# Reading a nanobody interface with a YlbF family regulator

The target, a YlbF family regulator from a Gemmatimonadota bacterium, possibly one domain of it: MSALLNMAKDLGGALARTDEYQALRRAIRAADEDEDLTRLRQEMDGLEGRVSEALRAGQEPEEALAEQYNDTFGRLQTNASYQRLVAAQSNFDKVLMRVNETITRGLEEGGESRIILPS

The starting nanobody: QVQLVESGGGLVQPGGSLRLSCAASGFTIGLYPMNWYRQVPGQGLEWVTSIDFNGSTNYADSVKGRFTVSRDNPKSTVSLQMNSLKPEDTGVYYCMAQLSHRVDNLHWGQGTQVTVSS

Backbone model:
């Protein structure tokens, strides 16, 4: 158990040193420092809540709400800090996916290890 | 378990057309924005287009007038019609379900390759 946990910690350290993780950290910091993006995210939180409530009730959102949602969503998607954050997150998620696939392959190969059972 | 599966990519000559499809499962597609992104060789991940819950669309300047995103909520699919394709449109196209504007709830497909070459 202890050796397995040490290997996991070492893997975490290696992941933290990847270019992808470092870019993600920079993108998070830039997003946190972007006051316009912070405002857009807060607006989206409110708008998403109101829109989701209407849709789950089987109603269409009022026209003004739908317009505000679309305008705010469009500004979010064109914000440079947000674009970099989405891209950086996606790039690091791909690294994690490759690690998980390698772990899965290791489990499959370990599970195929010799089984000594009486016949 | 949100799953997205893209299809429809391929090799096409400049000026040609392709229609991409994204089959979604594990959530109600009509409640959330759906997006197309692309990974262009030698460049980072690039936003292409979005369609929101009411069918309103937004496009990157580089694709406006050439690409059209649409959604079929009963079939849980999003489509991207790509016309007047250029070599710079070459890349891997990803469908992304935006269950939140925060990046901890973005769901990606595996991608479909589009190659525009003479």
């Amino acid at each position: 158990m202890s050796a397995l946990l040490n290997m996991a910690k070492d893997l975490g350290g290696a992941l933290a040193r990847t270019d992808e993780y470092q870019a993600l950290r920079r993108a998070i910091r830039a997003a946190d420092e972007d006051e316009d993006l912070t405002r857009l995210r807060q607006e989206m939180d409110g708008l998403e809540g109101r829109v989701s409530e209407a849709l789950r009730a089987g109603q269409e959102p009022e026209e003004a709400l739908a317009e505000q949602y679309n305008d705010t969503f469009g500004r979010l998607q064109t914000n440079a800090s947000y674009q970099r954050l989405v891209a950086a997150q996606s790039n690091f998620d791909k690294v994690l996916m490759r690690v998980n696939e390698t772990i899965t392959r290791g489990l499959e190969e370990g599970g195929e290890s010799r089984i000594i059972l009486p016949s | 378990q949100v799953q997205l599966v893209e299809s429809g990519g391929g090799l096409v000559q400049p000026g040609g057309s392709l229609r991409l499809s994204c089959a979604a499962s594990g959530f109600t597609i009509g409640l959330y924005p759906m997006n197309w992104y692309r990974q262009v060789p030698g460049q980072g991940l690039e936003w292409v287009t979005s369609i929101d819950f009411n069918g309103s669309t937004n496009y990157a300047d580089s694709v406006k007038g050439r690409f059209t995103v649409s959604r079929d909520n009963p079939k849980s699919t999003v489509s991207l019609q790509m016309n007047s394709l250029k070599p710079e449109d070459t890349g891997v196209y990803y469908c992304m379900a935006q269950l939140s504007h925060r990046v901890d709830n973005l769901h990606w497909g595996q991608g479909t390759q589009v190659t525009v070459s003479s």

The site is largely helical. It includes charged target residues R41, D45 and E48, polar N70 and Q77, aromatic Y69, F73 and Y82, and aliphatic V51, L55 and V86. Numbering runs sequentially along each chain, without an antibody scheme.

All structures and outcomes here are computed, and none is confirmed by experiment. Each step mutates the baseline, the best binder so far.

## S50->N + S56->N + V103->R

Problem: Does S50->N + S56->N + V103->R make the binder less sticky toward the target?

Solution: Yes, it is predicted to be far less sticky. In the baseline, CDR2's S50 and S56 meet target F73, Q77 and N70, while CDR3's V103 rests on target L85, V86 and Q89. The variant has no reliable pose. Arginine may suit that largely greasy patch poorly, but the three mutations cannot be separated.

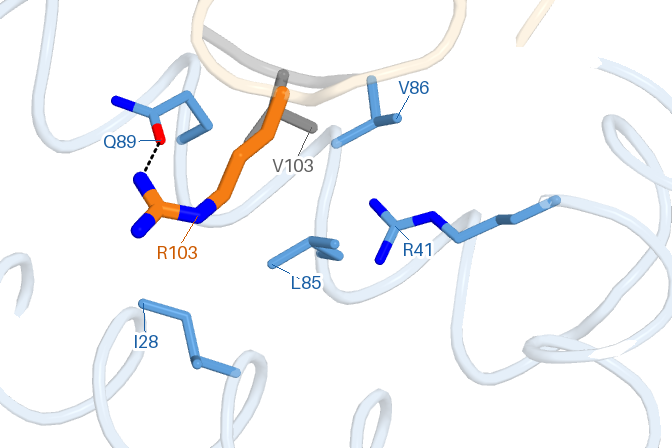
V103->R near target L85, V86 and Q89, with the old side chain gray, the new orange and the target blue. Dashes in these pictures mark polar contacts in a single prediction; the description keeps to bonds found in a majority of the models.

## S100->K

Problem: In which direction does S100->K shift affinity?

Solution: Downward; predicted affinity drops. Both serine and lysine at this CDR3 position only graze target E48, so the positive charge gains no salt bridge. Elsewhere, binder N35 and S50 lose hydrogen bonds to target Q77, which may explain the cost.

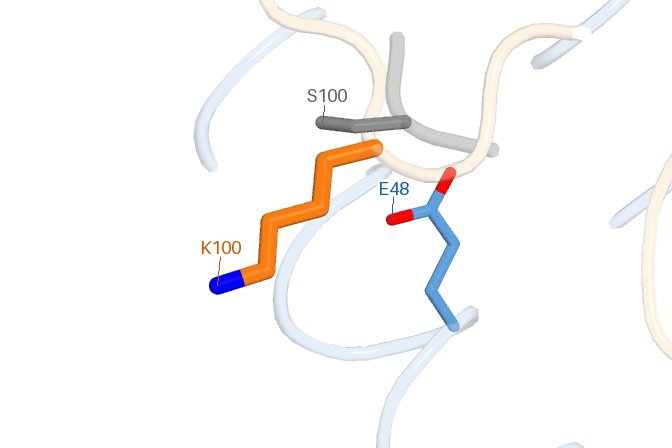
S100->K beside target E48.

## H101->K

Problem: Is H101->K likely to hurt the interaction?

Solution: Yes, it likely hurts badly. CDR3's H101 hydrogen-bonds to target D45 and the R41 backbone, and lies against M44 and L76, while its own backbone bonds to E48 and Y82. Lysine yields no dependable pose. A flexible charged chain presumably cannot reproduce the ring's fit, even with acids nearby.

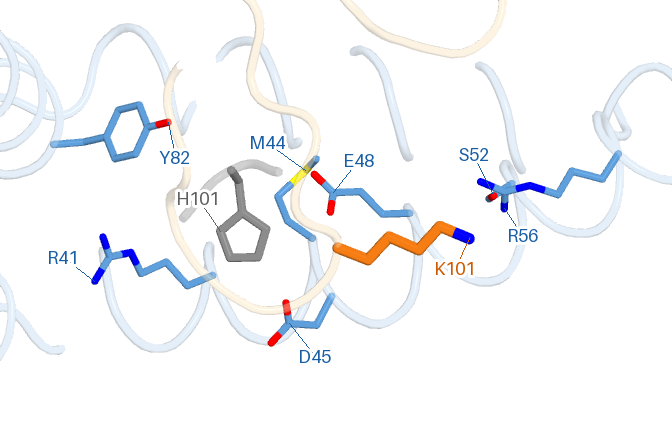
H101->K overlaid on the baseline's pose, among target R41, M44, D45, E48 and Y82.

## Q98->I

Problem: True or false: Q98->I would favor binding over the baseline.

Solution: False; it is predicted to disfavor binding strongly. CDR3's Q98 leans on target F73 and hydrogen-bonds to Q77 and Y82. Isoleucine cannot make those side-chain bonds, a plausible reason why no convincing complex emerges.

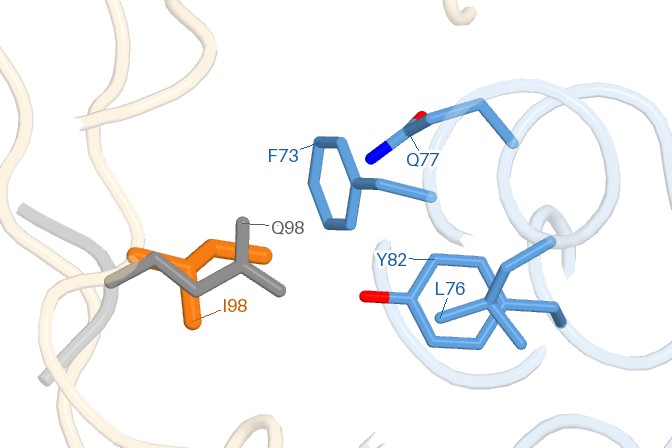
Q98->I near target F73, Q77 and Y82.

## N35->F

Problem: With N35->F, is the binder less sticky?

Solution: Yes, far less so in the prediction. N35, at the end of CDR1, hydrogen-bonds to target Q77. With phenylalanine the pose is uncertain, perhaps because a bulky ring crowds a spot suited to a small neutral residue.

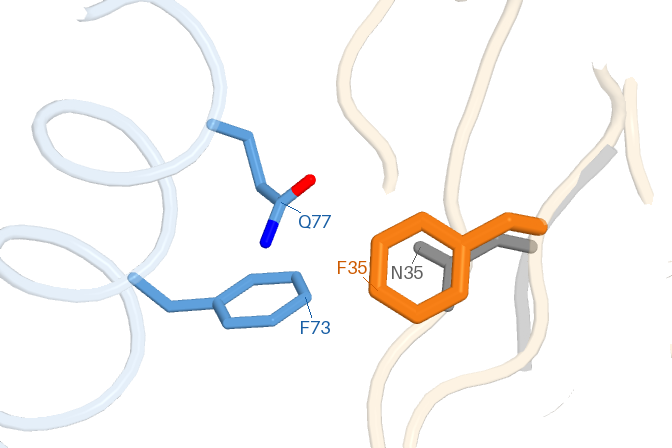
N35->F near target F73 and Q77.

## P33->A

Problem: Which way does P33->A move affinity?

Solution: Upward; predicted affinity rises sharply, and this becomes the baseline. CDR1's proline touches target Y69 and F73, whereas alanine touches only F73. Binder N58 now reaches target G74 and binder V103 reaches Y82, though hydrogen bonds to Q77 and K94 disappear. The contacts alone do not explain the gain; a smaller, less constrained residue may let the surfaces settle together.

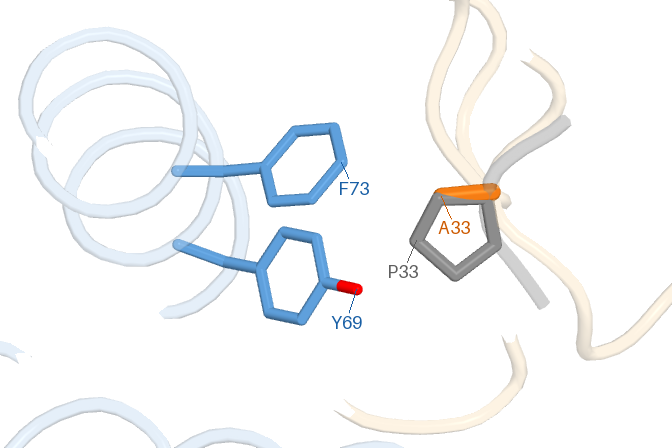
P33->A beside target Y69 and F73.

## D52->Q + T57->N + S100->H

Problem: Would D52->Q + T57->N + S100->H hurt the interaction?

Solution: No, it probably stays about the same, so the baseline stands. In CDR2, Q52 spreads over target Y69, N70 and F73 but loses aspartate's hydrogen bond to N70, while N57 adds one through its backbone. H100 still only brushes target E48. Gains and losses may cancel.

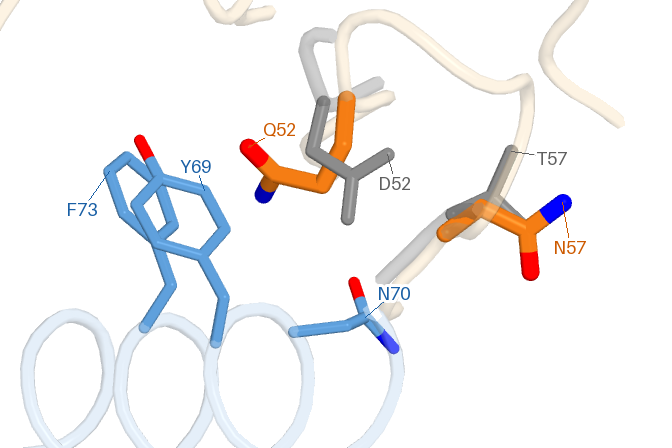
D52->Q and T57->N near target Y69, N70 and F73.

## F53->Y

Problem: True or false: F53->Y would favor binding.

Solution: False; it is expected to disfavor binding. CDR2's F53 nestles among target V51, L55, P61, A66 and Y69. Tyrosine loses L55 and A66, suggesting that on this baseline the added hydroxyl shifts the ring within its hydrophobic pocket.

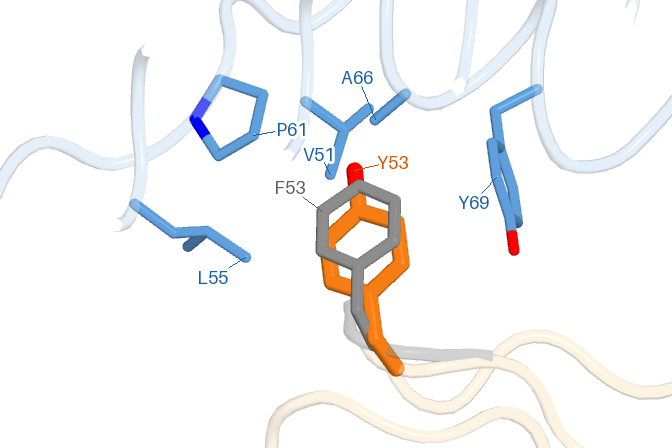
F53->Y among target V51, L55, P61, A66 and Y69.

## L31->F + F53->Y + V103->I

Problem: Does L31->F + F53->Y + V103->I reduce stickiness?

Solution: Yes, predicted stickiness falls steeply. Y53 again loses target L55 and A66. CDR1's F31 merely keeps leucine's contact with L55, and I103 loses target Y82. The extra bulk finds no new partners, though each mutation's share is unknown.

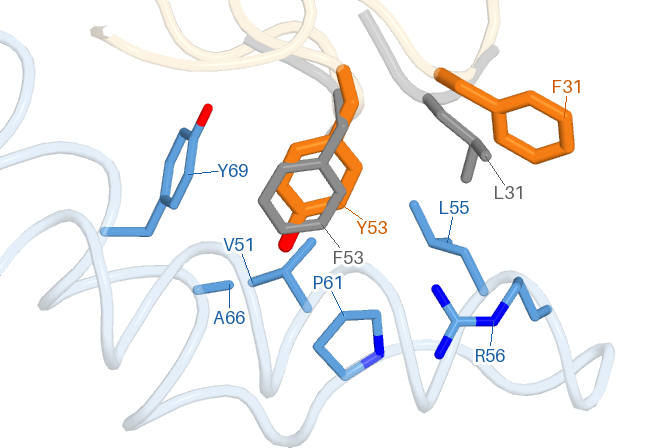
F53->Y and L31->F near target V51, L55, P61 and Y69.

## D52->T

Problem: Does D52->T send affinity up or down?

Solution: Up; affinity likely rises, and the mutation joins the baseline. Threonine retains the hydrogen bond to target N70 and the contact with Y69, and adds packing against N70 and F73. Binder N54 also bonds to N70. A neutral residue offering both hydroxyl and methyl groups probably suits this aromatic edge better than a carboxylate.

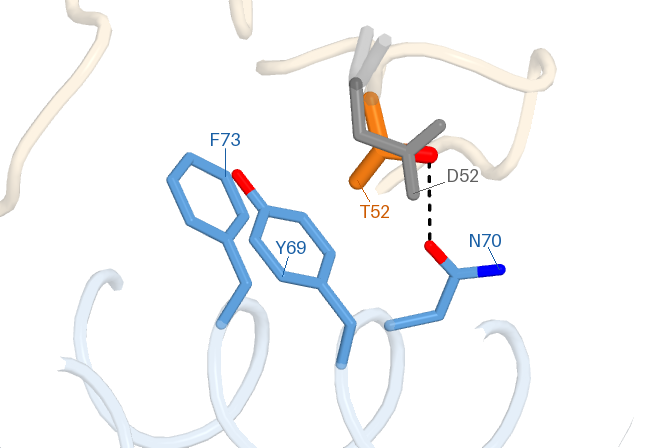
D52->T beside target Y69, N70 and F73.

## H101->S

Problem: Is H101->S likely to harm the interaction?

Solution: Yes, it likely does. Serine preserves the backbone bonds to target E48 and Y82 but gives up histidine's contacts with R41, M44 and D45. It appears too short to reach them.

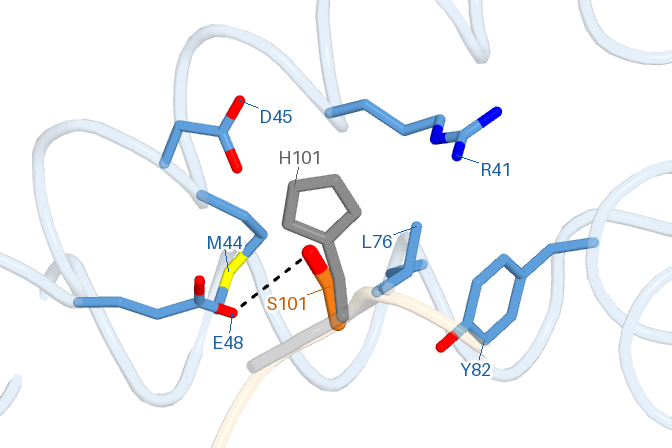
H101->S among target R41, M44, D45, E48 and Y82.

## A33->V + N58->D + Q98->F

Problem: True or false: A33->V + N58->D + Q98->F would favor binding.

Solution: False; predicted binding is much weaker. V33 restores contact with target Y69, and CDR2's D58 loses a faint touch on G74. F98 lies against target M44, F73 and L76 but forfeits the hydrogen bonds to Q77 and Y82. That loss echoes Q98->I, although any of the three could contribute.

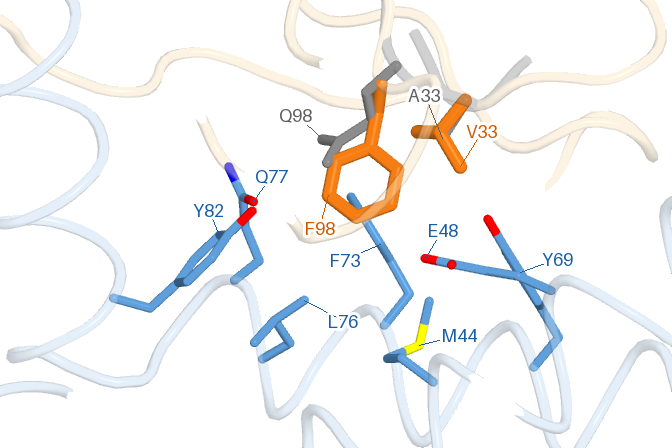
Q98->F and A33->V near target Y69, F73, Q77 and Y82.

## T52->V + H101->Q + L106->V

Problem: Is the binder less sticky with T52->V + H101->Q + L106->V?

Solution: No, it is predicted to be about equally sticky, and the baseline stays. V52 keeps its packing but loses the hydrogen bond to target N70, which binder N58 now bonds to. CDR3's V106 no longer reaches target V86. Q101 retains hydrogen bonds to target R41 and D45 and contact with M44, suggesting that an amide can do much of histidine's job.

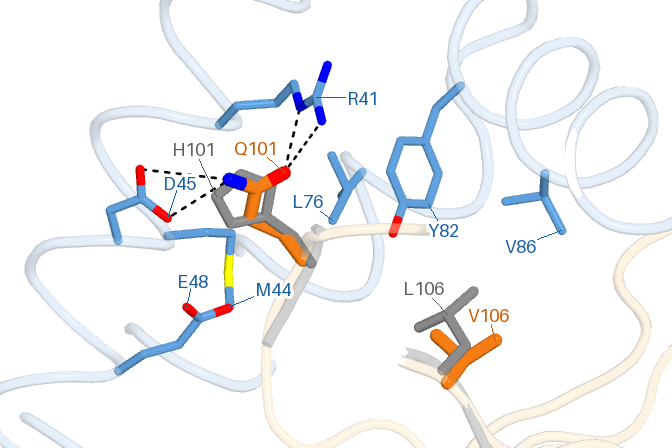
H101->Q and L106->V near target R41, M44, D45 and V86.

## L31->F + A33->T + F53->L

Problem: How does L31->F + A33->T + F53->L shift affinity?

Solution: Downward; predicted affinity drops sharply. F31 loses target R56, and L53 keeps only V51 and L55 of its pocket. T33 gains a hydrogen bond to target Y69, but binder T52 loses its bond to N70 and its contact with F73. An underfilled pocket and crowding at 33 are both plausible causes.

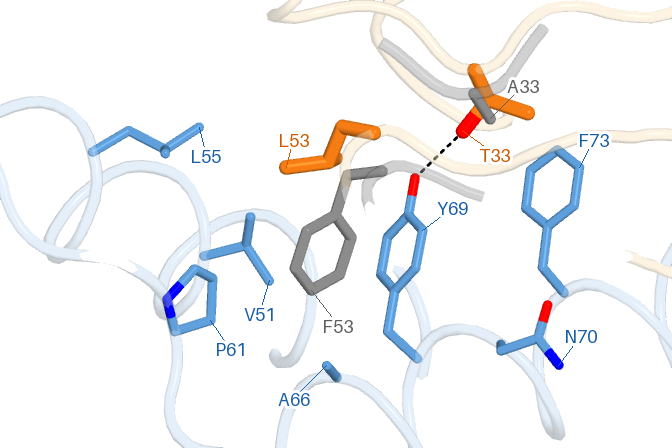
F53->L and A33->T near target V51, L55, Y69 and F73.

## I29->F + A33->G + F53->Y

Problem: Should we expect I29->F + A33->G + F53->Y to hurt the interaction?

Solution: No, it should help, and all three enter the baseline. CDR1's position 29 has no lasting target contact before or after, and G33 only skims target F73. Y53 loses target A66 but this time holds L55. Since F53->Y alone lowers predicted affinity on an earlier baseline, context seems to matter. Glycine might make room for the ring to settle, but no mutation can take the credit alone.

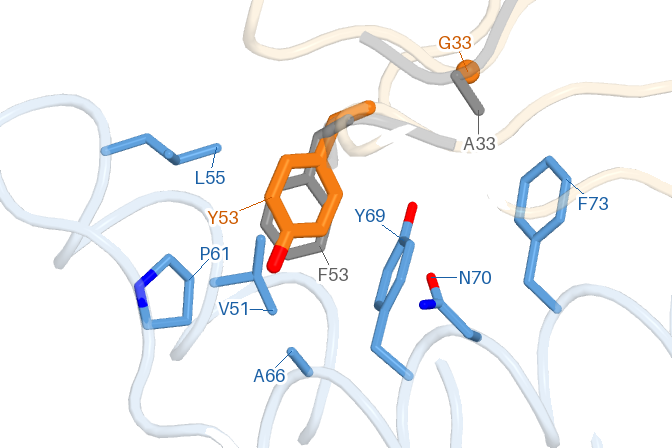
F53->Y and A33->G near target V51, L55, P61, Y69 and F73.

## L99->V

Problem: True or false: L99->V would favor binding.

Solution: False; predicted binding is essentially unaffected, and leucine stays. This CDR3 residue only brushes target E48, S52 and R56. Valine gives up R56, apparently too faint a contact to matter.

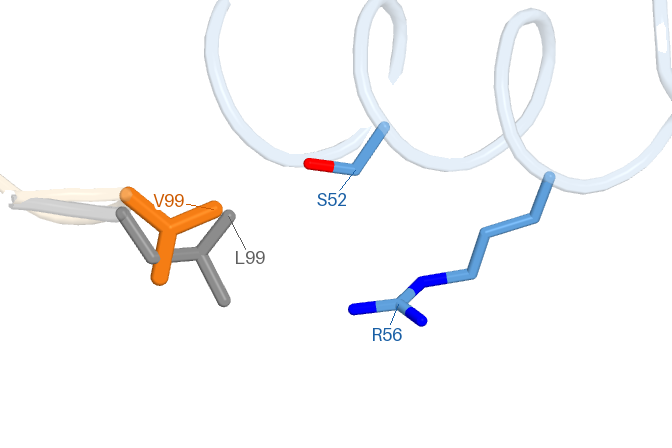
L99->V near target S52 and R56.

## N35->D

Problem: Does N35->D leave the binder less sticky?

Solution: Yes, far less sticky by prediction. N35 now only grazes target F73 and Q77, and aspartate actually gains a hydrogen bond to Q77. However, binder H101 loses bonds to target R41 and E48. Sheltering a charge from water beside F73 may cost more than one bond repays.

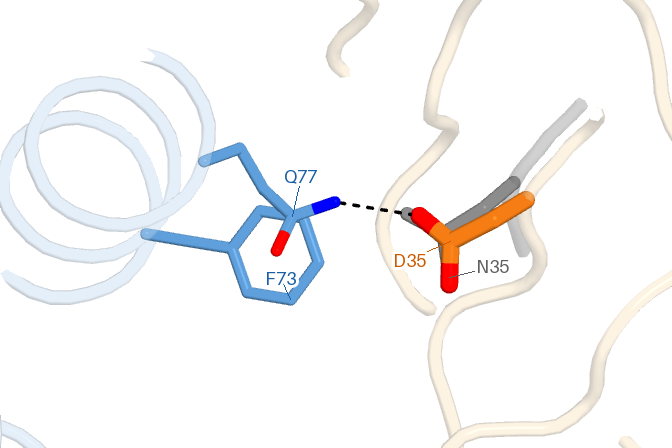
N35->D beside target F73 and Q77.

## What the target wants

The best design carries I29->F + P33->G + D52->T + F53->Y. It is predicted to bind far better than the start, with a confidently modelled interface.

Its sequence: QVQLVESGGGLVQPGGSLRLSCAASGFTFGLYGMNWYRQVPGQGLEWVTSITYNGSTNYADSVKGRFTVSRDNPKSTVSLQMNSLKPEDTGVYYCMAQLSHRVDNLHWGQGTQVTVSS

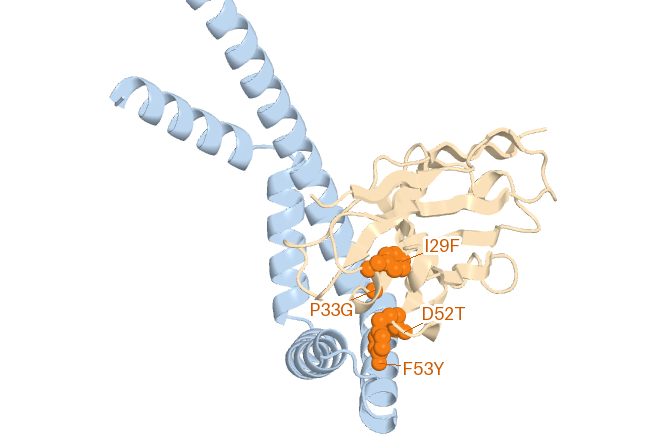
The final complex, with the target pale blue, the binder pale orange and the changed side chains as orange spheres.

The predictions favor polar anchors in CDR3: glutamine at 98 for target Q77 and Y82, and histidine, or perhaps glutamine, at 101 for R41 and D45. They favor a small residue at 33, threonine at 52 beside target N70 and F73, and an aromatic ring at 53 in the V51, L55, P61 and Y69 pocket, with tyrosine succeeding only in combination. Binder V103, L106, Y37 and W108 keep hydrophobic cover over target V86.

The predictions disfavor bulk or negative charge at 35, hydrophobic replacements at 98, lysine at 100 or 101, and serine at 101. An added contact or hydrogen bond is no guarantee of better predicted binding.